Designing a minibinder against a bacterial SET domain

A tryptophan near the end of the target chain marks this site, alongside a strand edge and an acidic loop. The target is a SET domain-containing protein from the Terrabacteria group, possibly just one domain of it, and the binder is a 92-residue helical miniprotein. Every structure and every effect on binding described here is computed, not measured.

Target sequence: MRIIYIKDTGKYGRGIYAACDIKKGEFIEEAPLIVIPKDEWKQMRKSILSNYVFQWGEHKAIALGYGSLYNHSYTPNARYHTNVDNCTILFYAFSDIKTGDEITVNYNGDPYDNSPLWFDVID

Starting binder: GERFFTTFEQVDRAKRLFSRLKQAAAAGRREEALAILREFASAFGPELFASEESVRRLLAELYEISGVYAEQAERQDEALMSLMREVARELQ

A model of the two together, with the target as the first chain:
């Protein structure tokens, strides 16, 4: 049984949503990464992938599972932590999440970081 | 090369300082950003800023432990490197 699902709203594109209630601090997903060496990234940076990858040292990384598909919020209900040794990103509830809520993270890597992003944030 | 931040406490402290640094830099609060970088040097040692290579490794490691999206890191990289180089020069 999955606790999250993908939904395409048409208006805001795809997002990740809660299939059940998830309590603050509860584990959501451990997403394995594909690391893209910086020299290979130079050839791909003008692709759609540029909006889905994390900075990984001097390299880039795309997260498998749903890891690269969460949308951004400055008031997120989830957060993630990197596990450098295992090349994974772990997602946890940052606040209580109700069934049907969109699950969002802060693309700055810290739920409290209000630094403006490279795109206009859509509420 | 060796990582600068290896314990949970070190990683947590570095992530919090980096978040403050990014926000100060993005807001144009230069003196606040420099003060935060000096706090990095005080907390973890001036060797973080010992060379151009050390500064690049520091920033790369900060991105990695923080999980910043790549486009955001690229947007901030030049400004952060400039500030880090300034502190490196001060500590010579």
């Amino acid at each position: 049984m999955r606790i999250i699902y993908i939904k395409d709203t048409g208006k805001y594109g795809r997002g990740i949503y809660a299939a059940c209630d998830i309590k603050k601090g509860e584990f959501i997903e451990e997403a394995p990464l594909i690391v893209i060496p910086k020299d290979e990234w130079k050839q791909m940076r003008k692709s759609i992938l540029s909006n889905y990858v994390f900075q990984w040292g001097e390299h880039k990384a795309i997260a498998l599972g749903y890891g690269s598909l969460y949308n951004h919020s400055y008031t997120p209900n989830a957060r993630y932590h990197t596990n450098v040794d295992n090349c994974t990103i772990l997602f946890y509830a940052f606040s209580d999440i109700k069934t049907g809520d969109e699950i969002t993270v802060n693309y700055n890597g810290d739920p409290y970081d209000n630094s403006p992003l490279w795109f206009d944030v859509i509420d | 090369g060796e990582r600068f931040f290896t314990t949970f406490e070190q990683v947590d402290r570095a992530k919090r300082l980096f978040s403050r640094l990014k926000q100060a830099a993005a807001a144009g609060r230069r003196e606040e950003a420099l003060a935060i970088l000096r706090e990095f040097a005080s907390a973890f040692g001036p060797e973080l800023f010992a060379s151009e290579e050390s500064v690049r490794r520091l920033l790369a490691e900060l991105y990695e432990i923080s999980g910043v999206y790549a486009e955001q890191a690229e947007r901030q990289d030049e400004a952060l490197m400039s500030l880090m180089r300034e502190v490196a020069r001060e500590l010579q």

Each mutant is made from the running best, initially the starting binder. Its substitutions are carried forward only if it scores above that design.

1. Problem: What happens with E64->W in binder helix 4 and Q72->T in helix 5? Solution: The mutant scores far below the running best. E64 packs against target W56, G57 and V84, while Q72 hydrogen-bonds to target N108 and the P116 backbone. The mutant cannot be placed reliably, and neither substitution can be blamed individually.

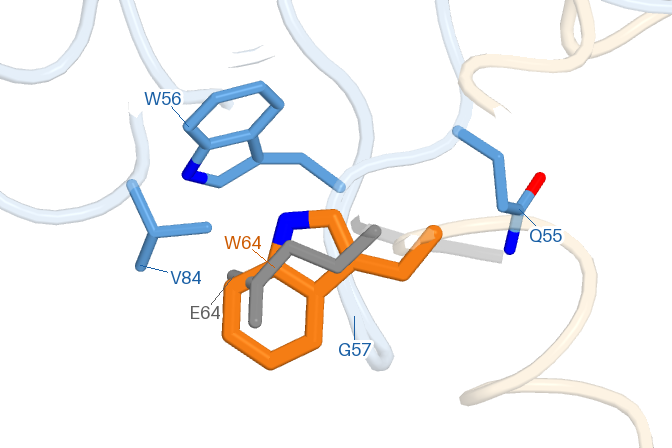
E64->W near target Q55, W56, G57 and V84, with the old side chain gray, the new one orange and target residues blue. Dashes in these pictures mark polar contacts in a single prediction; the text goes by what most predictions agree on, which may be fewer bonds.

2. Problem: How does S19->R in binder helix 1 fare? Solution: It is predicted to destabilize the complex severely. Serine hydrogen-bonds to target D110 and D113, and with arginine no dependable arrangement emerges. A positive charge looks suited to these aspartates, but the spot may have room only for a short side chain.

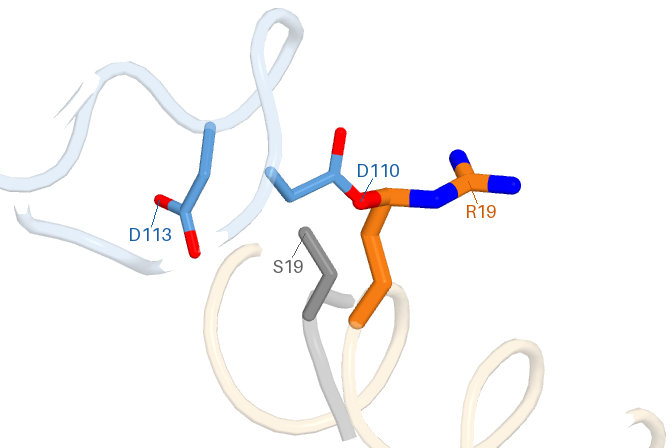
S19->R beside target D110 and D113.

3. Problem: What does E74->A do in binder helix 5? Solution: It is expected to hurt greatly. The glutamate forms a salt bridge with target R45, which alanine cannot make. The mutant's placement becomes uncertain, suggesting that this charge pair helps position the helix.

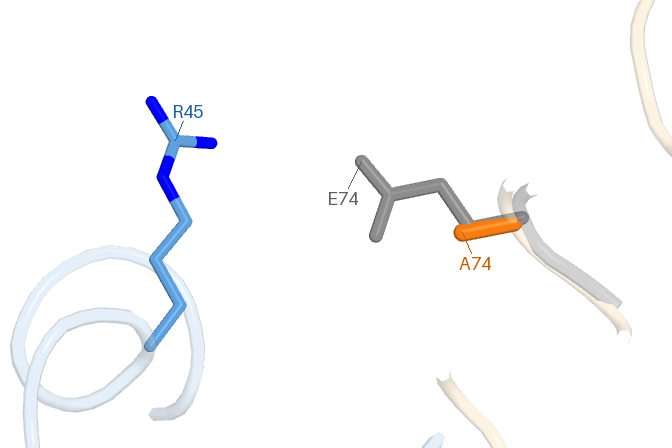
E74->A opposite target R45.

4. Problem: What follows from K15->R in binder helix 1 with S66->T in helix 4? Solution: The pair scores below the running best. Arginine keeps lysine's hydrogen bond to target H81 and adds packing there, while threonine, like serine, only grazes the target. Binder S19 loses its hydrogen bond to target D113, a possible cost that cannot be assigned to either substitution.

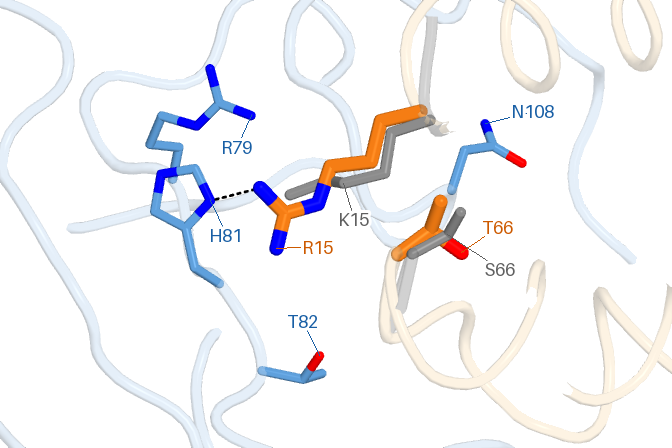
K15->R and S66->T with target R79, H81, T82 and N108.

5. Problem: What is the effect of Q23->R in binder helix 1? Solution: The substitution is expected to hurt. Glutamine rests against target D113, whereas arginine merely brushes that loop and forms no salt bridge. Binder S19 also stops packing on target D110, so the fit along the loop probably loosens.

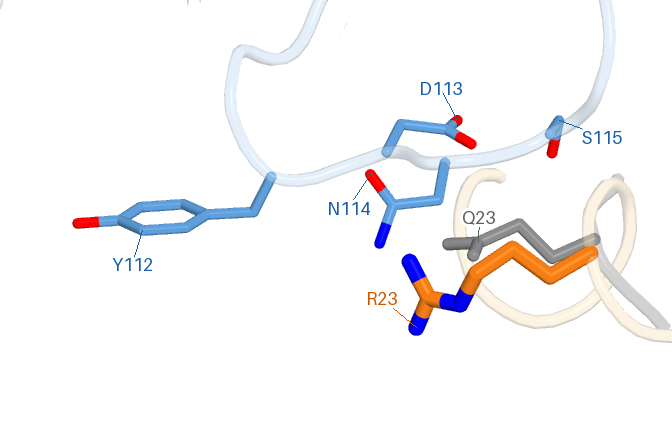
Q23->R near target Y112, D113, N114 and S115.

6. Problem: How does Y69->R, in the binder loop between helices 4 and 5, compare? Solution: It is predicted to stabilize the complex and joins the running best. Tyrosine lies among target Y52, F54, Y107 and W118. Arginine keeps the packing on F54, Y107 and W118 and the backbone bond to Y107, and adds hydrogen bonds to the backbone of target N51 and S68. Its long chain apparently suits the aromatic walls while its tip reaches carbonyl oxygens.

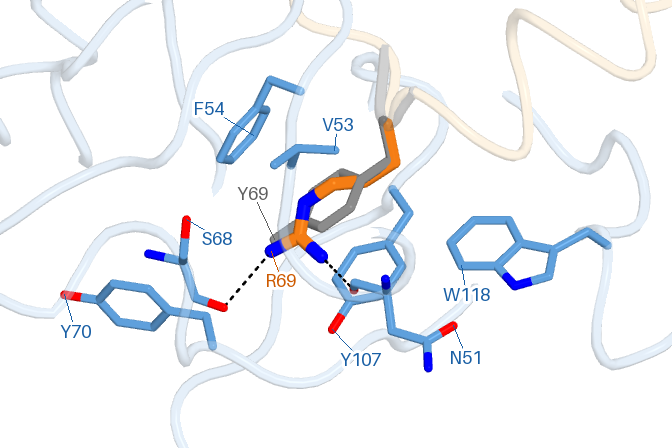
Y69->R among target N51, F54, S68, Y107 and W118.

7. Problem: What about G67->T in the same binder loop? Solution: This mutant falls far below the running best, with no trustworthy model of the complex. Glycine makes a backbone hydrogen bond to target Y80. A branched side chain may crowd that close approach or disfavor the loop's shape.

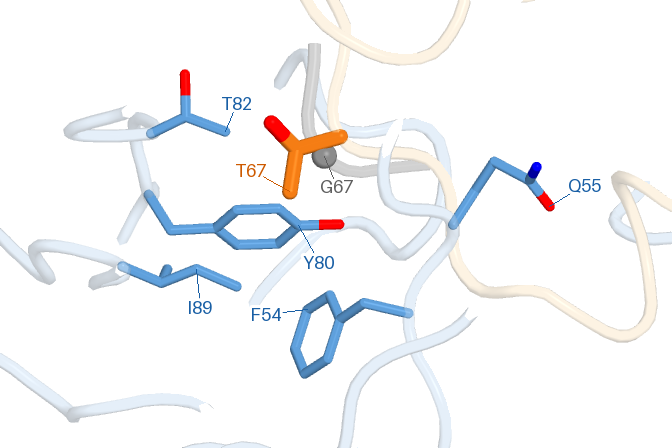
G67->T near target F54, Q55, Y80 and T82.

8. Problem: What does reversing a charge with E71->R do in binder helix 5? Solution: The complex is predicted to be destabilized. Arginine preserves the packing on target S50 and W118 and adds a hydrogen bond to N51. However, binder R69 loses its bond to target S68, and binder E74 loses a salt bridge with target K60. These losses may outweigh the gain.

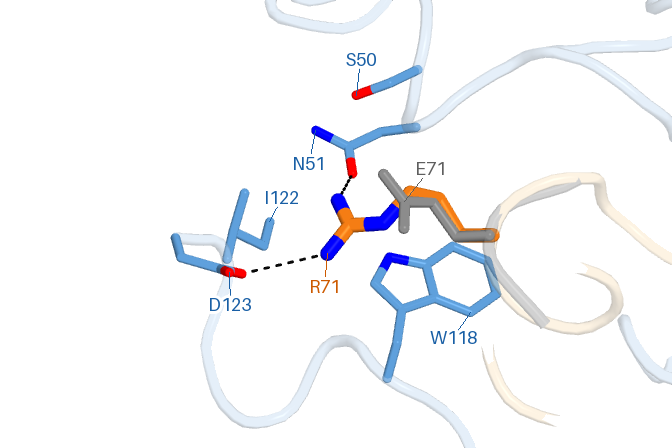
E71->R beside target S50, N51 and W118.

9. Problem: How does Q76->M in binder helix 5 turn out? Solution: It is expected to hurt badly. Glutamine only skims target N108 and S115, and methionine has no lasting contact. Binder R69 shifts from target W118 and S68 toward Y52, so the effect may be indirect; the local contacts do not explain its size.

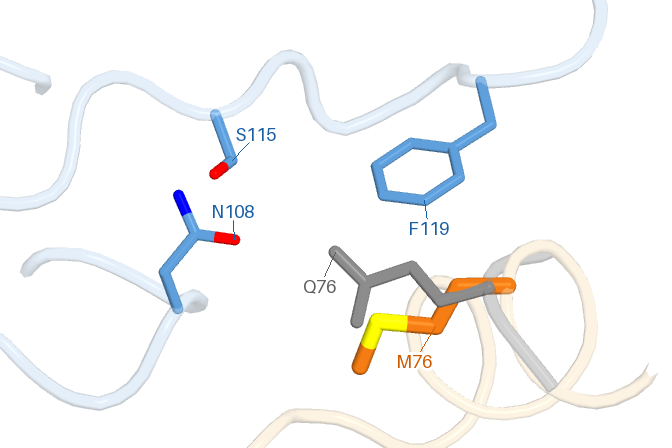
Q76->M near target N108, S115 and F119.

10. Problem: What comes of removing a hydroxyl with Y63->F in binder helix 4? Solution: The mutant scores far below the running best and has no reliable placement. Tyrosine packs against target Q55, which phenylalanine could in principle do too, so the contacts leave this result unexplained.

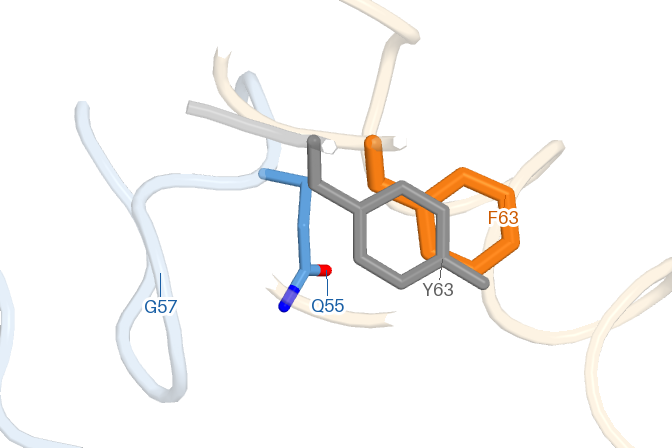
Y63->F beside target Q55 and G57.

11. Problem: What does R3->H do in the binder's N-terminal loop? Solution: The prediction is a less stable complex. Arginine forms a salt bridge with target D85, while histidine keeps no consistent contact, probably because it is shorter and mostly uncharged.

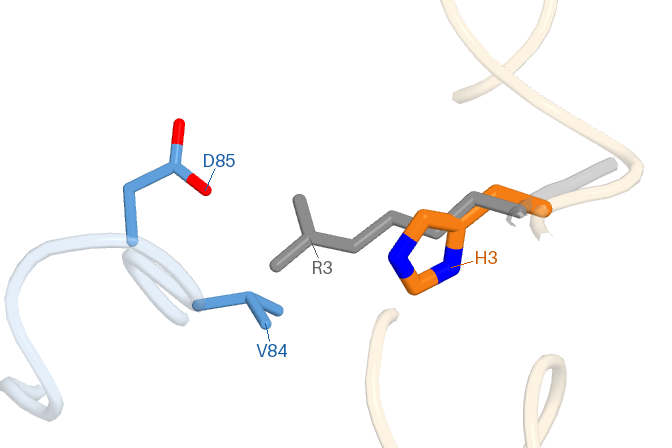
R3->H near target V84 and D85.

12. Problem: How do K22->S in binder helix 1 and V68->M in the loop after helix 4 fare together? Solution: They score above the running best, and both are kept. Serine gives up lysine's salt bridge with target D113 and its hydrogen bond to the N108 backbone. Methionine retains valine's backbone pairing with target Q55 and packs on N108. This comparison alone cannot divide the credit.

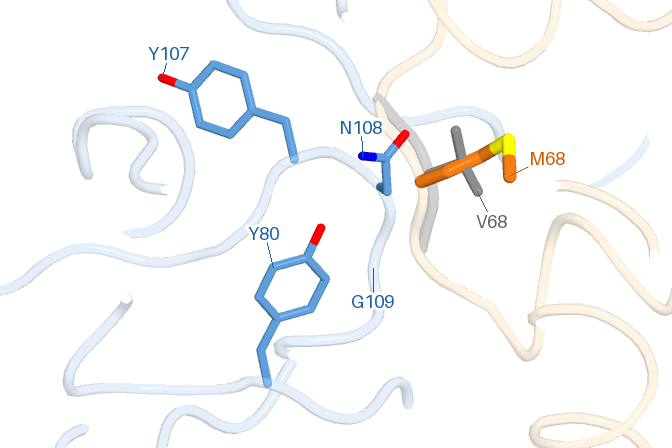
V68->M near target Y80, Y107, N108 and G109.

13. Problem: What if S22->K restores the lysine in binder helix 1? Solution: It is predicted to destabilize the complex sharply. Serine hardly reaches target D113 and S115, yet with lysine the binder finds no convincing position. Lysine and binder M68 may compete for space around target N108.

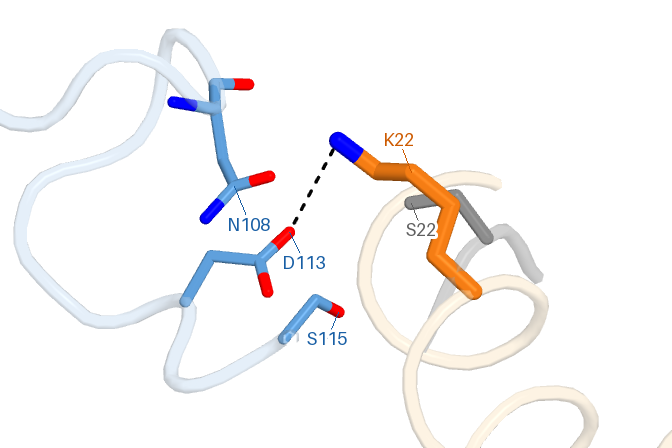
S22->K near target N108, D113 and S115.

14. Problem: What is the result of E71->P early in binder helix 5? Solution: A large loss of stability is predicted. Glutamate packs on target W118, whereas proline meets Y107 and F119. Binder R69 also leaves W118, and binder A70 stops packing on target V53. As with arginine here, disturbed neighboring contacts are a plausible cause.

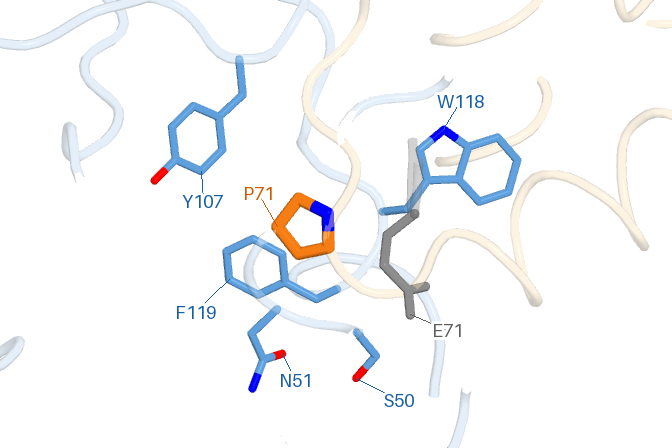
E71->P among target S50, N51, Y107, W118 and F119.

15. Problem: What if M68->V restores the valine in the binder loop? Solution: The mutant scores far below the running best. Both residues pair with the backbone of target Q55 and pack on N108, so the contacts offer little explanation. Read with mutant 13, this shows that binder S22 and M68 are expected to help only as a pair. Methionine may fill space that lysine vacates.

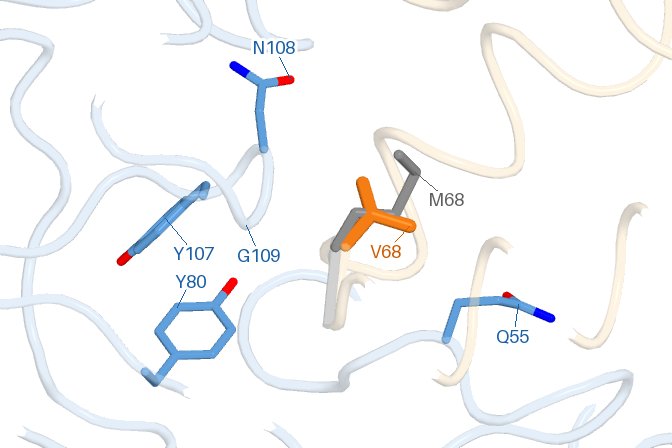
M68->V near target Q55, Y80, Y107 and N108.

16. Problem: How does E64->L in binder helix 4 compare? Solution: It is expected to help, and is carried forward. Leucine keeps glutamate's packing on target W56, G57 and V84 and its backbone bond to T82. This largely nonpolar patch probably prefers leucine to a partly buried charge. The tryptophan in mutant 1 may be too bulky, though it is never tested alone.

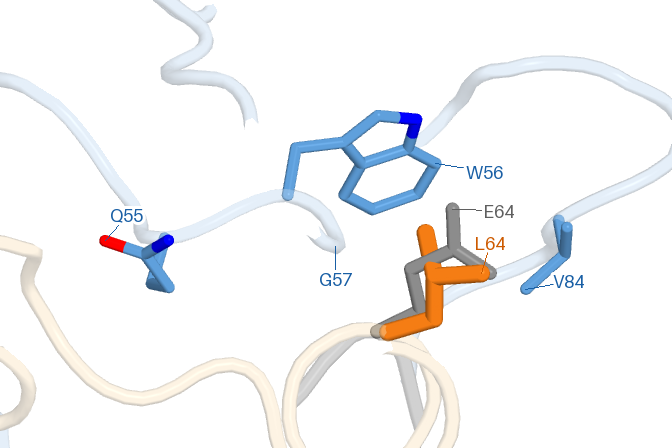
E64->L against target Q55, W56, G57 and V84.

17. Problem: What do A60->M in binder helix 4 and A70->F in helix 5 do together? Solution: They are predicted to destabilize the complex considerably. Methionine extends the contact from target G57 to E58, and phenylalanine adds target W41 and S50 to the existing packing on V53 and K60. The extra bulk may strain the fit, but the contacts show no clear fault and neither substitution is isolated.

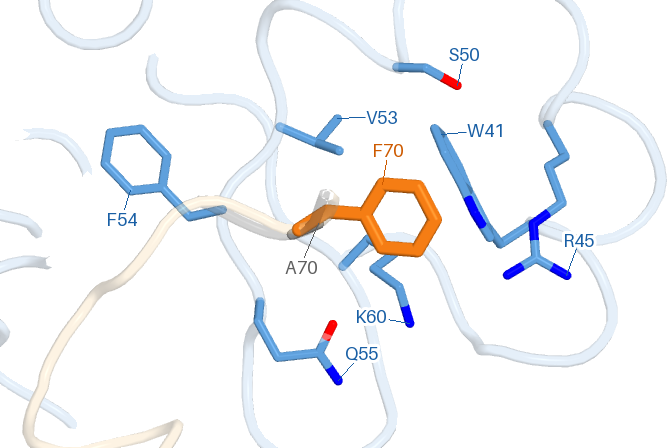
A70->F among target W41, S50, V53 and K60.

18. Problem: What does R75->W do in binder helix 5? Solution: It scores below the running best. Both side chains pack on target W118, but tryptophan trades arginine's hydrogen bond to the P116 backbone for contact with V121. The polar bond seems to be worth more.

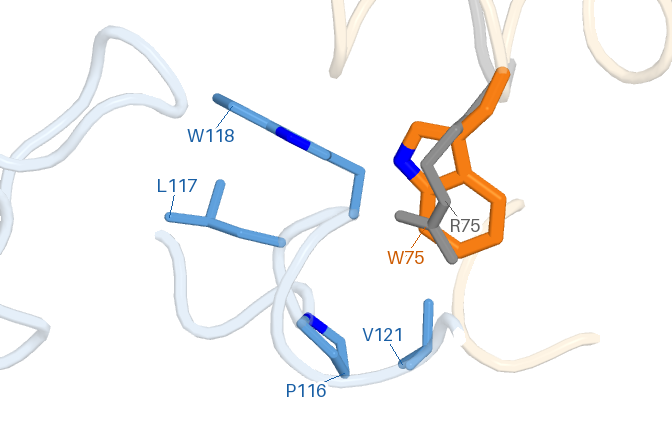
R75->W beside target P116, L117, W118 and V121.

The best design overall is mutant 16, which carries K22->S, E64->L, V68->M and Y69->R. It scores far above the starting binder, and its interface is modelled with confidence.

Final binder: GERFFTTFEQVDRAKRLFSRLSQAAAAGRREEALAILREFASAFGPELFASEESVRRLLAELYLISGMRAEQAERQDEALMSLMREVARELQ

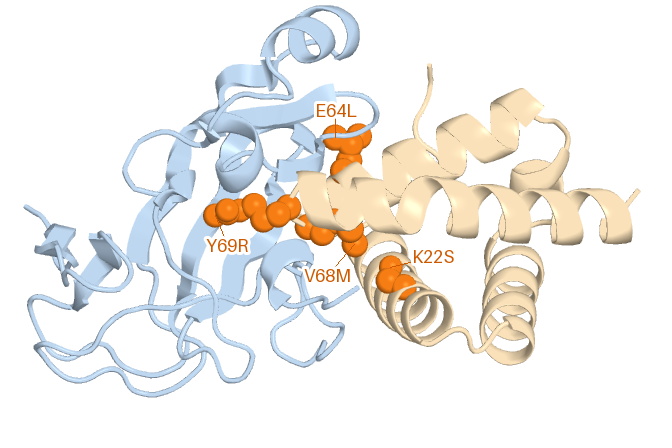
The whole final complex, with the target pale blue, the binder pale orange and side chains that differ from the start as orange spheres.

The predictions favor an interface built on binder positions 67 to 70, whose backbone bonds to target Y80, Q55, Y107 and V53. On the binder, they favor glycine at 67, methionine at 68 paired with serine at 22, and arginine at 69, where the target offers aromatic walls and backbone carbonyls. Leucine at 64 suits target W56 and V84, and 63 is best left as tyrosine. Binder E71, Q72 and R75 gather around target W118, with Q72 and R75 also bonding to the nearby backbone. At the margins, the models prefer binder E74 facing target R45 and K60, binder R3 facing target D85, and a short polar side chain at 19 facing target D110.

The predictions argue against arginine at binder positions 19, 23 or 71, proline at 71, methionine at 76, tryptophan at 75, enlarging both alanines at 60 and 70, and changing only one of the pair at 22 and 68.